# Mutating an antibody against a Geomicrobium WYL domain protein

The target is a WYL domain-containing protein from Geomicrobium: MIGYVLQHSLSSGKPVSIIYEAKDGILSQRRVTVRRMDENTALVWCHYKRAVRTLKIANILSAEKQKEYA

The starting antibody Fv, numbered sequentially along each chain: VH: EVQLVESGPALVKPTQTLTLTCSFSGFSLSTSDVYPSWIRQPPGKALEWLALILTLGSLKYITYSSSLKTRLTISKDTSKSQVVLTMTNMDPVDTATYYCARLQMREGRIFHDYDLWGRGTLVTVSS VL: QPVLTQPPSASGTPGQRVTISCSGSSSNLGDGGVSWYQQVPGTAPKLLIYGNDKRASGVPDRFSGSKSATSASLAISGLQSEDEADYYCAAADHSKKAGTVFGGGTKLTVL

Computed backbone of the complex, before any changes:
């Protein structure tokens, strides 16, 4: 499920929303676009932070595609 | 006032499915970053965490105690201000007081700080 | 076997300072911090301390918390008879994302 959403972001270039757990246990909702990924990590553009980050895929607790037109 | 109230049967027979409801009042489940949880306590024994439903925006994450995960289901009905726990295949060792509790985000963090608890409901599993 | 270990009991006399320990691994006592709960028999637990050393709203400042890499402590100064209760520590369950683990509890007796 999560892997499918991340792969969709990678192939389409569209942002997705995730819940991510940082190493200190902090949970946050992030809007990211996946630029690269392997089996364990994803290189993403973090839209709020306007920065590239490497995330552990195991620490992505939830992922959802961008909503189309409101 | 802000409060949580557990409701459900006081007595269940072995093998039956337990359904517990936690009703929230004084705040909205749809507009608050509130993370409902269930914790139980067998008579004279320690607290045991059971389940958490975490909702952040439209995203949802549910997690369960590893030893009980095949028997537990947690769900949230924001329109009714309720959270429901279902536990299948009840056994006398599951006799406990069941609490619902609130976990809130503080400064973007979770500190495992359940700041609001219901009074608990005793569930006895006996034939 | 609880992941967080507490002494099963503690005692003190009114006016004294009492400490209750909570031992775990460095992974359980990580940056998520330790919280502490008071439970008077027959009632629900009440939050005392979160984030290792931050008091919850309405908690007297005679309750304090501290943490090292593998241990946390709750201290109660100026012990009063109403402090007789069970005390639990809690922290992140690192085997479960966002999960909580509780210590085994400490029964505090005021003599």

All structures and binding effects described here are computed predictions, and none has been measured.

## Variant 1

Serine in place of heavy Leu56, tyrosine in place of heavy Lys60 and valine in place of heavy Arg109 rank lower than the starting design, which stays.

Originally, Leu56 in CDR-H2 packs against target Ile19 and Gln29, Lys60 makes a backbone hydrogen bond to target Ser62, and Arg109 in CDR-H3 rests on target Ile26. The variant has no reliable pose, so lost hydrophobic cover from the small, polar serine is only one possible cause.

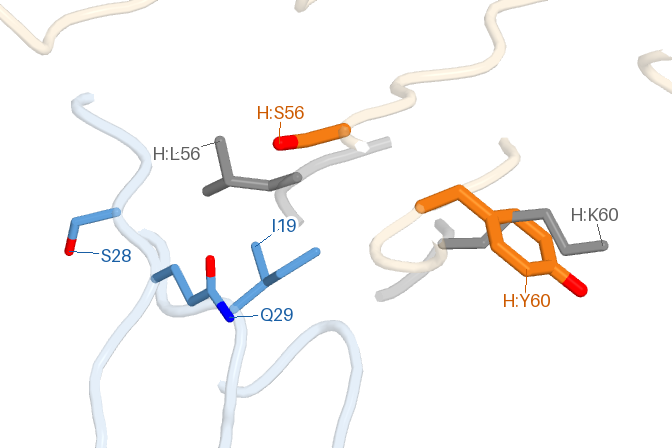
Heavy Ser56 and Tyr60 laid onto the earlier pose near target Ile19, Ser28 and Gln29, with old side chains gray, new ones orange and target residues blue. Each close-up shows one of several predicted models, with close polar atoms joined by dashes; the text follows the consensus of the predictions, so the two can differ.

## Variant 2

With leucine in place of heavy His112 and tyrosine in place of light Gly32, the antibody ranks higher and becomes the best design so far.

His112 has no lasting contact, whereas leucine reaches target Leu27, a natural hydrophobic partner. In CDR-L1, glycine only grazes target Asp24. The tyrosine lies against target Glu21, Asp24 and Gly25 and hydrogen-bonds to Glu21. Either mutation could supply the gain.

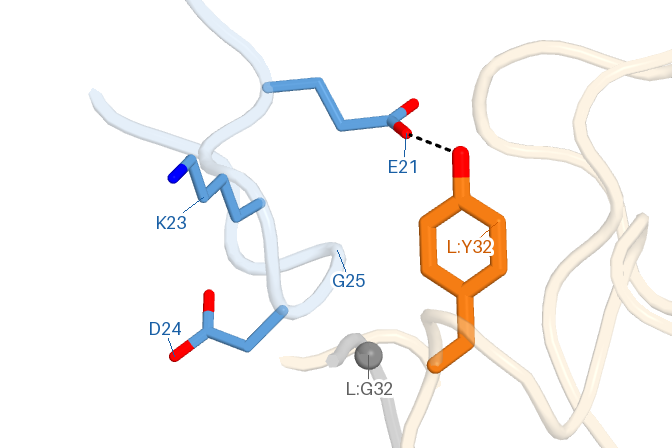
Light Tyr32 near target Glu21, Asp24 and Gly25, with the old binder laid onto the new pose.

## Variant 3

Arginine in place of light Asp31 and asparagine in place of light Tyr32 rank lower, and neither is kept.

Position 31 skims target Lys23 and Asp24 with either charge. Asn32 loses the tyrosine's hydrogen bond and packing, only brushing target Asp24 and Gly25. Losing the ring and its reach is the likelier explanation.

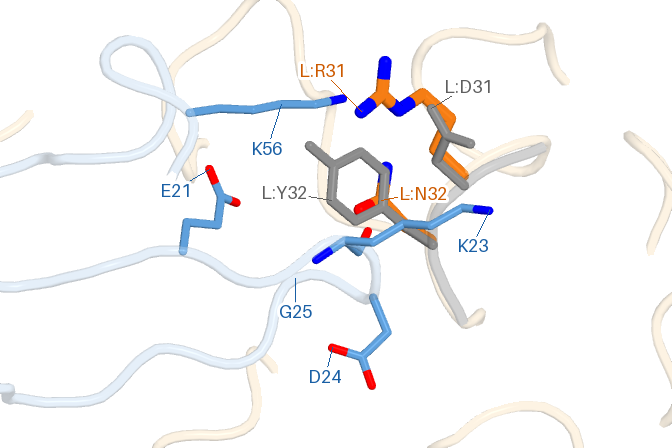
Light Arg31 and Asn32 with target Glu21, Lys23, Asp24 and Gly25.

## Variant 4

This variant has glutamate in place of heavy Lys60, leucine in place of heavy Arg109 and proline in place of light Lys97. It ranks far lower and is dropped.

Besides the heavy-chain contacts with target Ser62 and Ile26, it puts at risk those of Lys97 in CDR-L3, which hydrogen-bonds to target Asn59 and packs against Leu61. No dependable pose emerges to show which mutation matters.

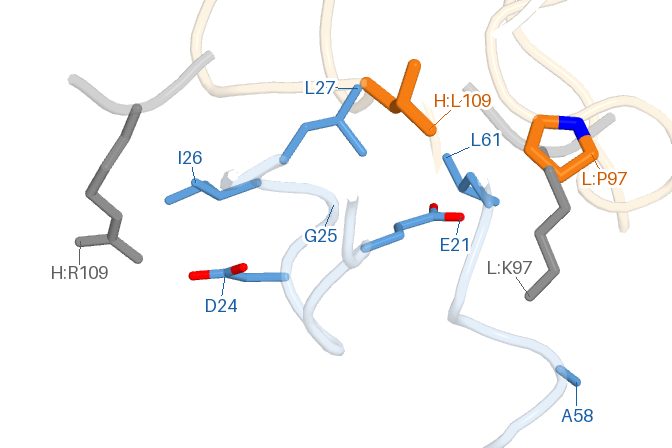
Light Pro97 and heavy Leu109 with target Ile26, Leu27, Ala58 and Leu61.

## Variant 5

Arginine in place of heavy Leu59, tryptophan in place of heavy Phe111 and tryptophan in place of light Asp31 rank far below the best design so far.

Leu59 nestles among target strand residues Ser17, Ile18, Ile19, Gln29, Ser62, Ala63 and Glu64. Arginine hardly reaches even Ser62, and the antibody binds in a different predicted pose. Trp111 loses the phenylalanine's contact with target Ile26, which Trp31 merely grazes. A long, charged side chain may not fit the leucine's site, though the mutation is not isolated.

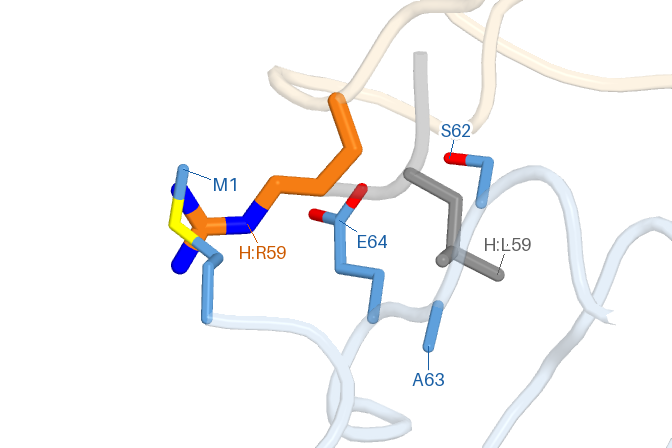
Heavy Arg59 with target Ser62, Ala63 and Glu64, the old binder laid onto the new pose.

## Variant 6

Here CDR-H2 takes tyrosine in place of heavy Leu54, asparagine in place of heavy Leu56 and arginine in place of heavy Ser58. The result ranks far lower.

In the best design so far, the leucines cover target Leu27, Ile19 and Gln29, while Ser58 hydrogen-bonds to target Glu64. Arginine could in principle pair with that glutamate, but the variant yields no trustworthy pose. Changing size and polarity together may disrupt the loop's fit.

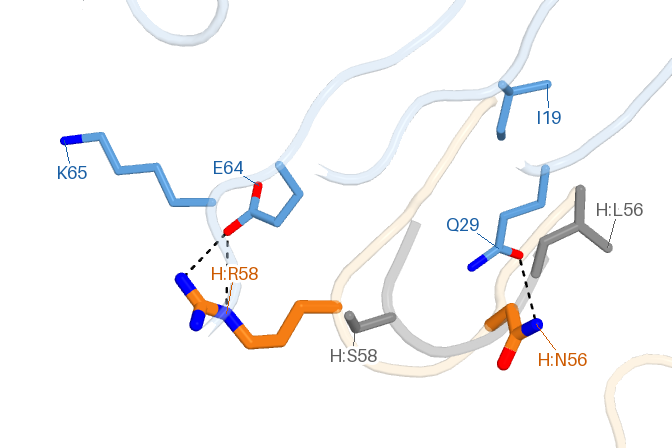
Heavy Asn56 and Arg58 with target Ile19, Gln29, Glu64 and Lys65.

## Variant 7

Tyrosine in place of heavy Ile110, on its own, ranks far lower.

Ile110 in CDR-H3 packs against target Leu27, and the two share a backbone hydrogen bond. Tyrosine keeps the bond but not the packing, and light Lys97 loses its bond to target Asn59. The ring may be too bulky to settle beside this strand.

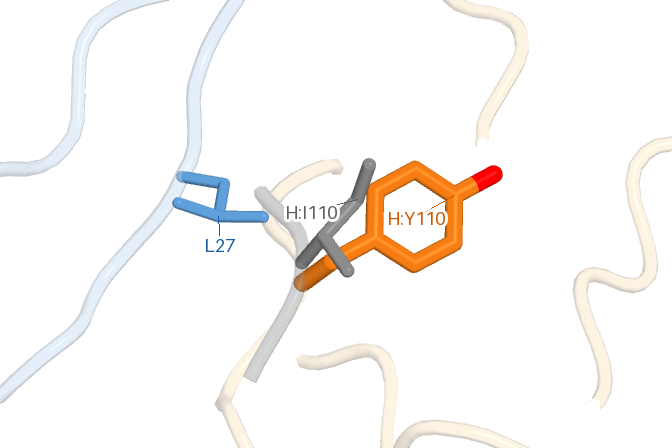
Heavy Tyr110 beside target Leu27.

## Variant 8

With glycine in place of heavy Ser58, glutamate in place of heavy Tyr61 and phenylalanine in place of light Ala98, the design ranks far lower.

The original residues bond to target Glu64, pack against target Leu61 and make a backbone hydrogen bond to target Glu21, respectively. Glycine lacks the serine's hydroxyl, and glutamate is a poor partner for leucine. Without a credible pose, these remain guesses at the cause.

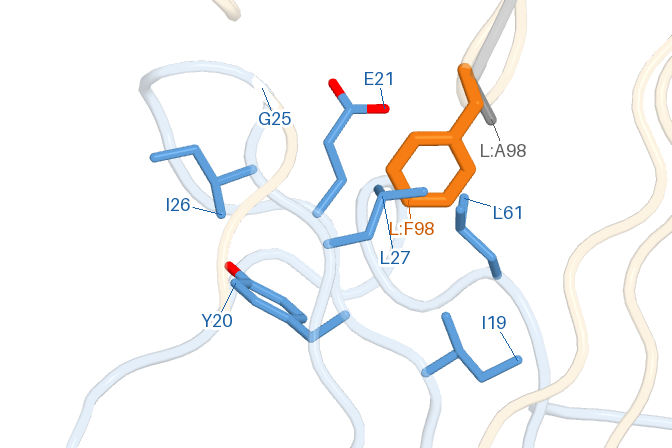
Light Phe98 laid onto the earlier pose near target Ile19, Glu21, Leu27 and Leu61.

## Variant 9

Leucine in place of heavy Ile110 ranks lower, so isoleucine stays.

Leucine loses both the packing and the backbone bond with target Leu27, and only brushes target Gly25. Heavy Leu56 picks up target Ser28, evidently without compensating. Since the two isomers are the same size, shape probably matters: isoleucine branches at its beta carbon, which favors the extended backbone suited to pairing with a strand.

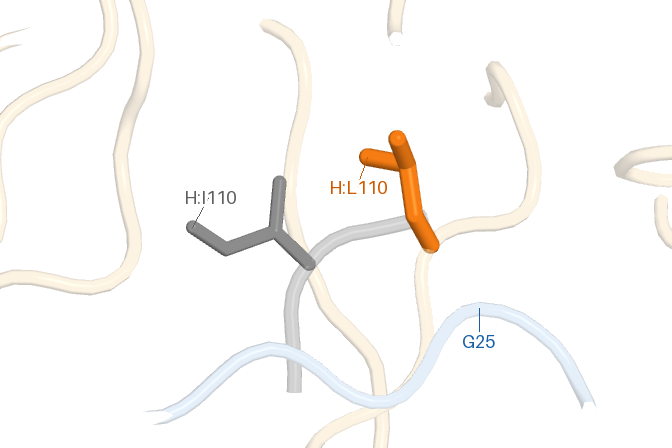
Heavy Leu110 near target Gly25, with the old binder laid onto the new pose.

## Variant 10

Valine in place of heavy Ile110, arginine in place of heavy Phe111 and serine in place of light Gly33 rank higher. All three are carried forward.

Valine, also beta-branched, keeps the backbone bond to target Leu27, though not the packing. Arg111 preserves the contact with target Ile26 and adds a salt bridge to target Asp24, a loop residue. Where glycine only grazed that aspartate, Ser33 hydrogen-bonds to it through backbone and side chain.

Elsewhere, heavy Leu56 gains target Ser28, and light Lys97 trades its bond to target Asn59 for one to the Ala58 backbone. Satisfying Asp24 plausibly explains the improvement, but the credit cannot be divided.

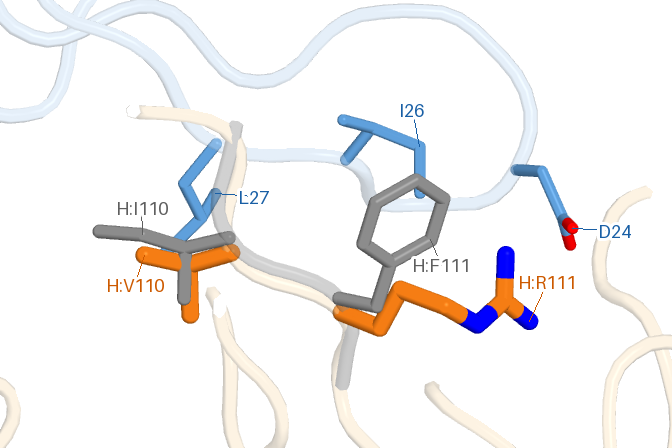
Heavy Val110 and Arg111 with target Asp24, Ile26 and Leu27.

## Variant 11

Valine in place of heavy Pro36 ranks higher, making this the best design so far.

Neither residue at this CDR-H1 position holds a contact with the target. Heavy Leu56 gains packing with target Gln29, while heavy Arg111 and Leu112 lose theirs with target Ile26 and Leu27. These shifts do not explain the gain, which may come indirectly from freeing the backbone of proline's constraints.

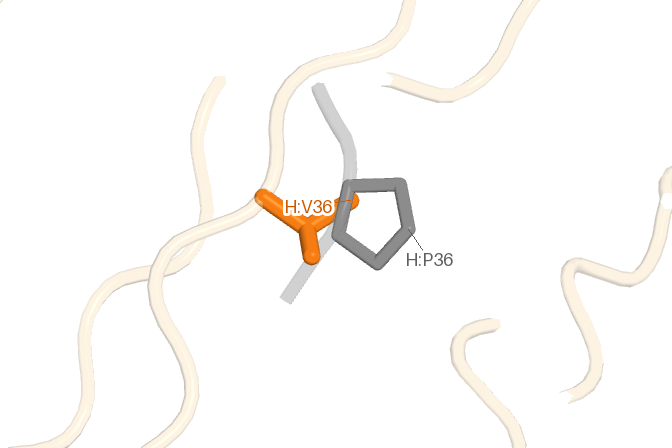
Heavy Val36, with no target residue close enough to draw.

## Variant 12

Tryptophan in place of heavy Leu54 ranks far lower and is discarded.

Like leucine, it packs against target Ile19 and Leu27, and it also reaches Ser28. But neighboring heavy Leu56 loses both Ile19 and Ser28. The large ring seems to crowd its neighbor off the target.

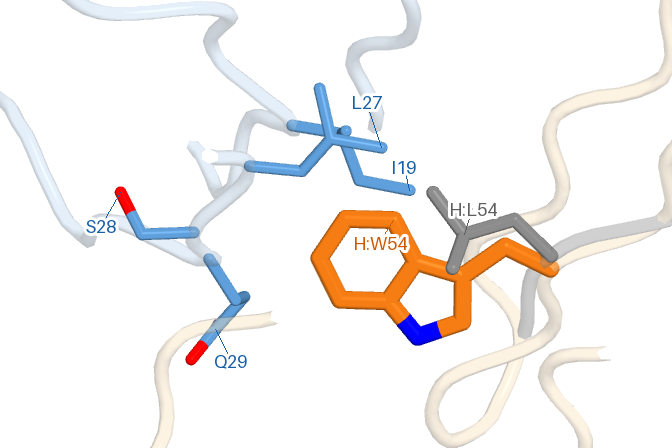
Heavy Trp54 with target Ile19, Leu27, Ser28 and Gln29.

## Variant 13

Isoleucine in place of heavy Arg106 and isoleucine in place of light Leu29 leave the ranking about the same, and are not adopted.

Neither position, in CDR-H3 and CDR-L1 respectively, engages the target steadily before or after, which fits the lack of effect.

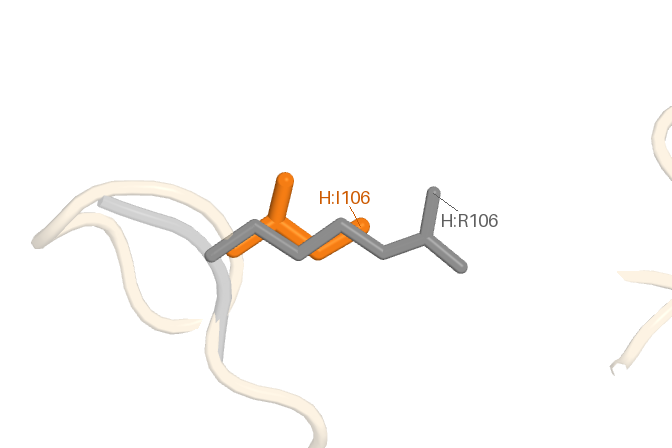
Heavy Ile106, with no target residue near enough to show.

## Variant 14

Proline in place of light Lys97, this time alone, ranks about level and is not kept.

Lysine packs against target Leu61, while proline only skims Leu61 and Glu21. That packing therefore appears dispensable in this design.

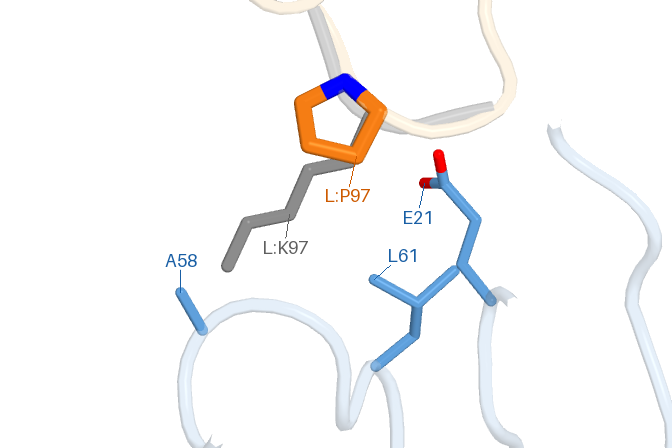
Light Pro97 with target Glu21, Ala58 and Leu61.

## Variant 15

Glutamine in place of heavy Lys60 and leucine in place of heavy Arg109 rank about the same, so the best design so far stands.

Gln60 retains the backbone bond to target Ser62, and Leu109 still rests on target Ile26. Neither contact seems to need a positive charge. With Pro97 also tolerated, suspicion for variant 4 falls on Glu60, although that variant was built on an earlier design.

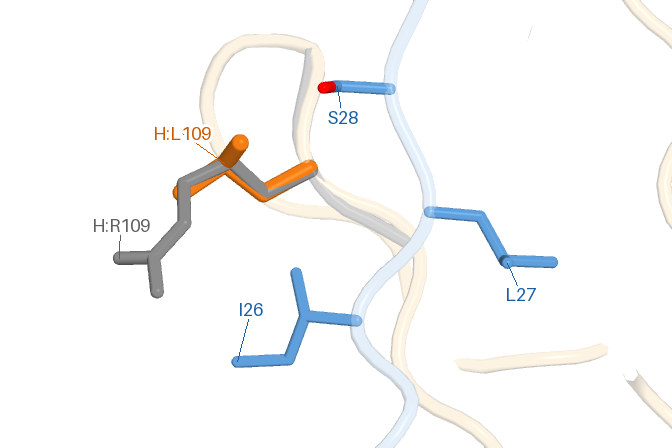
Heavy Leu109 with target Ile26, Leu27 and Ser28.

## Variant 16

The next variant has leucine in place of heavy Val34, arginine in place of light Asp31 and proline in place of light Lys97. Its rank hardly moves, and it is set aside.

Heavy position 34 stays clear of the target, Arg31 gives up a faint touch on target Asp24, and Pro97 again skims target Glu21 and Leu61. Tolerance of Arg31 supports the idea that variant 3 suffered from losing Tyr32.

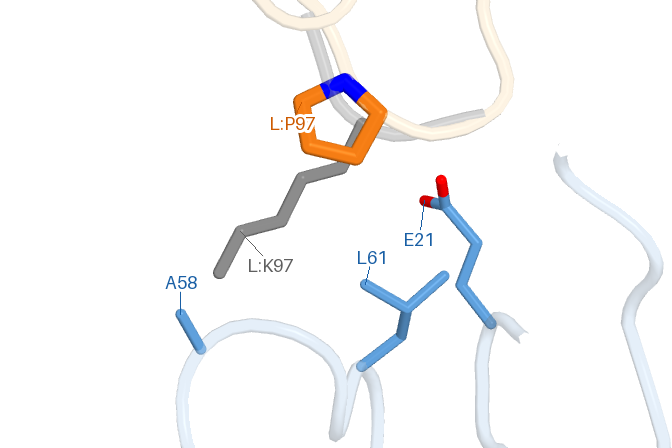
Light Pro97 near target Glu21, Ala58 and Leu61.

## Variant 17

Histidine in place of heavy Leu59, isoleucine in place of heavy Lys60 and asparagine in place of heavy Gly108 rank lower.

His59 keeps all the leucine's packing partners and adds hydrogen bonds to target Ser17, Ser62 and the backbones of Ser17 and Ile18. However, Ile60 loses the bond to target Ser62, and heavy Leu56 slips off target Gln29. Position 108 grazes target Leu27 and Ser28 either way. The losses, or the cost of burying a polar ring, may outweigh the new bonds.

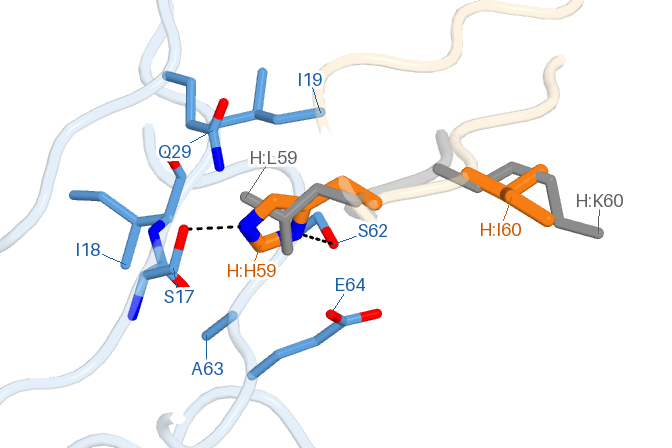
Heavy His59 and Ile60 with target Ser17, Ile18, Ile19, Gln29, Ser62, Ala63 and Glu64.

## What this target wants

The best design overall is variant 11, which ranks far higher than the start and has a confidently predicted interface. It carries heavy Val36, Val110, Arg111 and Leu112, plus light Tyr32 and Ser33.

Its sequence: VH: EVQLVESGPALVKPTQTLTLTCSFSGFSLSTSDVYVSWIRQPPGKALEWLALILTLGSLKYITYSSSLKTRLTISKDTSKSQVVLTMTNMDPVDTATYYCARLQMREGRVRLDYDLWGRGTLVTVSS VL: QPVLTQPPSASGTPGQRVTISCSGSSSNLGDYSVSWYQQVPGTAPKLLIYGNDKRASGVPDRFSGSKSATSASLAISGLQSEDEADYYCAAADHSKKAGTVFGGGTKLTVL

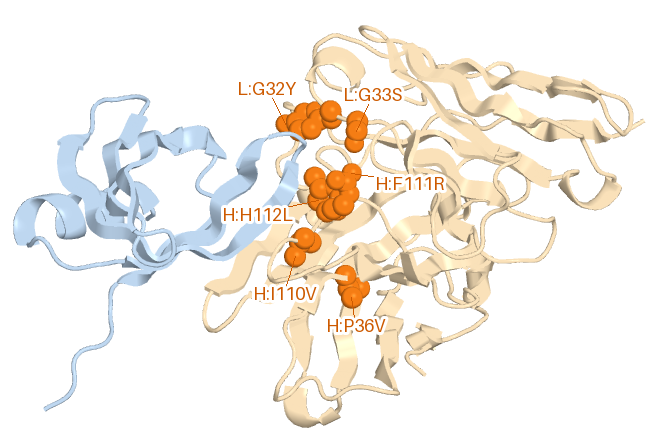
The whole final complex, with the target pale blue, the binder pale orange and side chains that differ from the start as orange spheres.

On the target's strands around Ile19, the predictions favor medium-sized hydrophobic side chains: leucines at heavy 54, 56 and 59. Alongside them, heavy Ser58 bonds to target Glu64, the backbone of heavy 60 bonds to target Ser62, and heavy Tyr61 covers target Leu61. Heavy 110 does best with a compact, beta-branched residue whose backbone pairs with target Leu27, while heavy Leu112 ends up against target Gly25.

Around acidic target Glu21 and Asp24, the favored designs offer hydrogen-bond donors and positive charge through light Tyr32, light Ser33 and heavy Arg111. Valine is preferred over proline at heavy 36 despite making no direct contact, and light 31, light 97 and heavy 109 allow some latitude.

The predictions argue most clearly against tryptophan at heavy 54 and tyrosine or leucine at heavy 110. On weaker evidence from combined mutations, they also disfavor polar replacements for heavy Leu56 and Leu59, glutamate at heavy 60 and giving up the ring at light 32.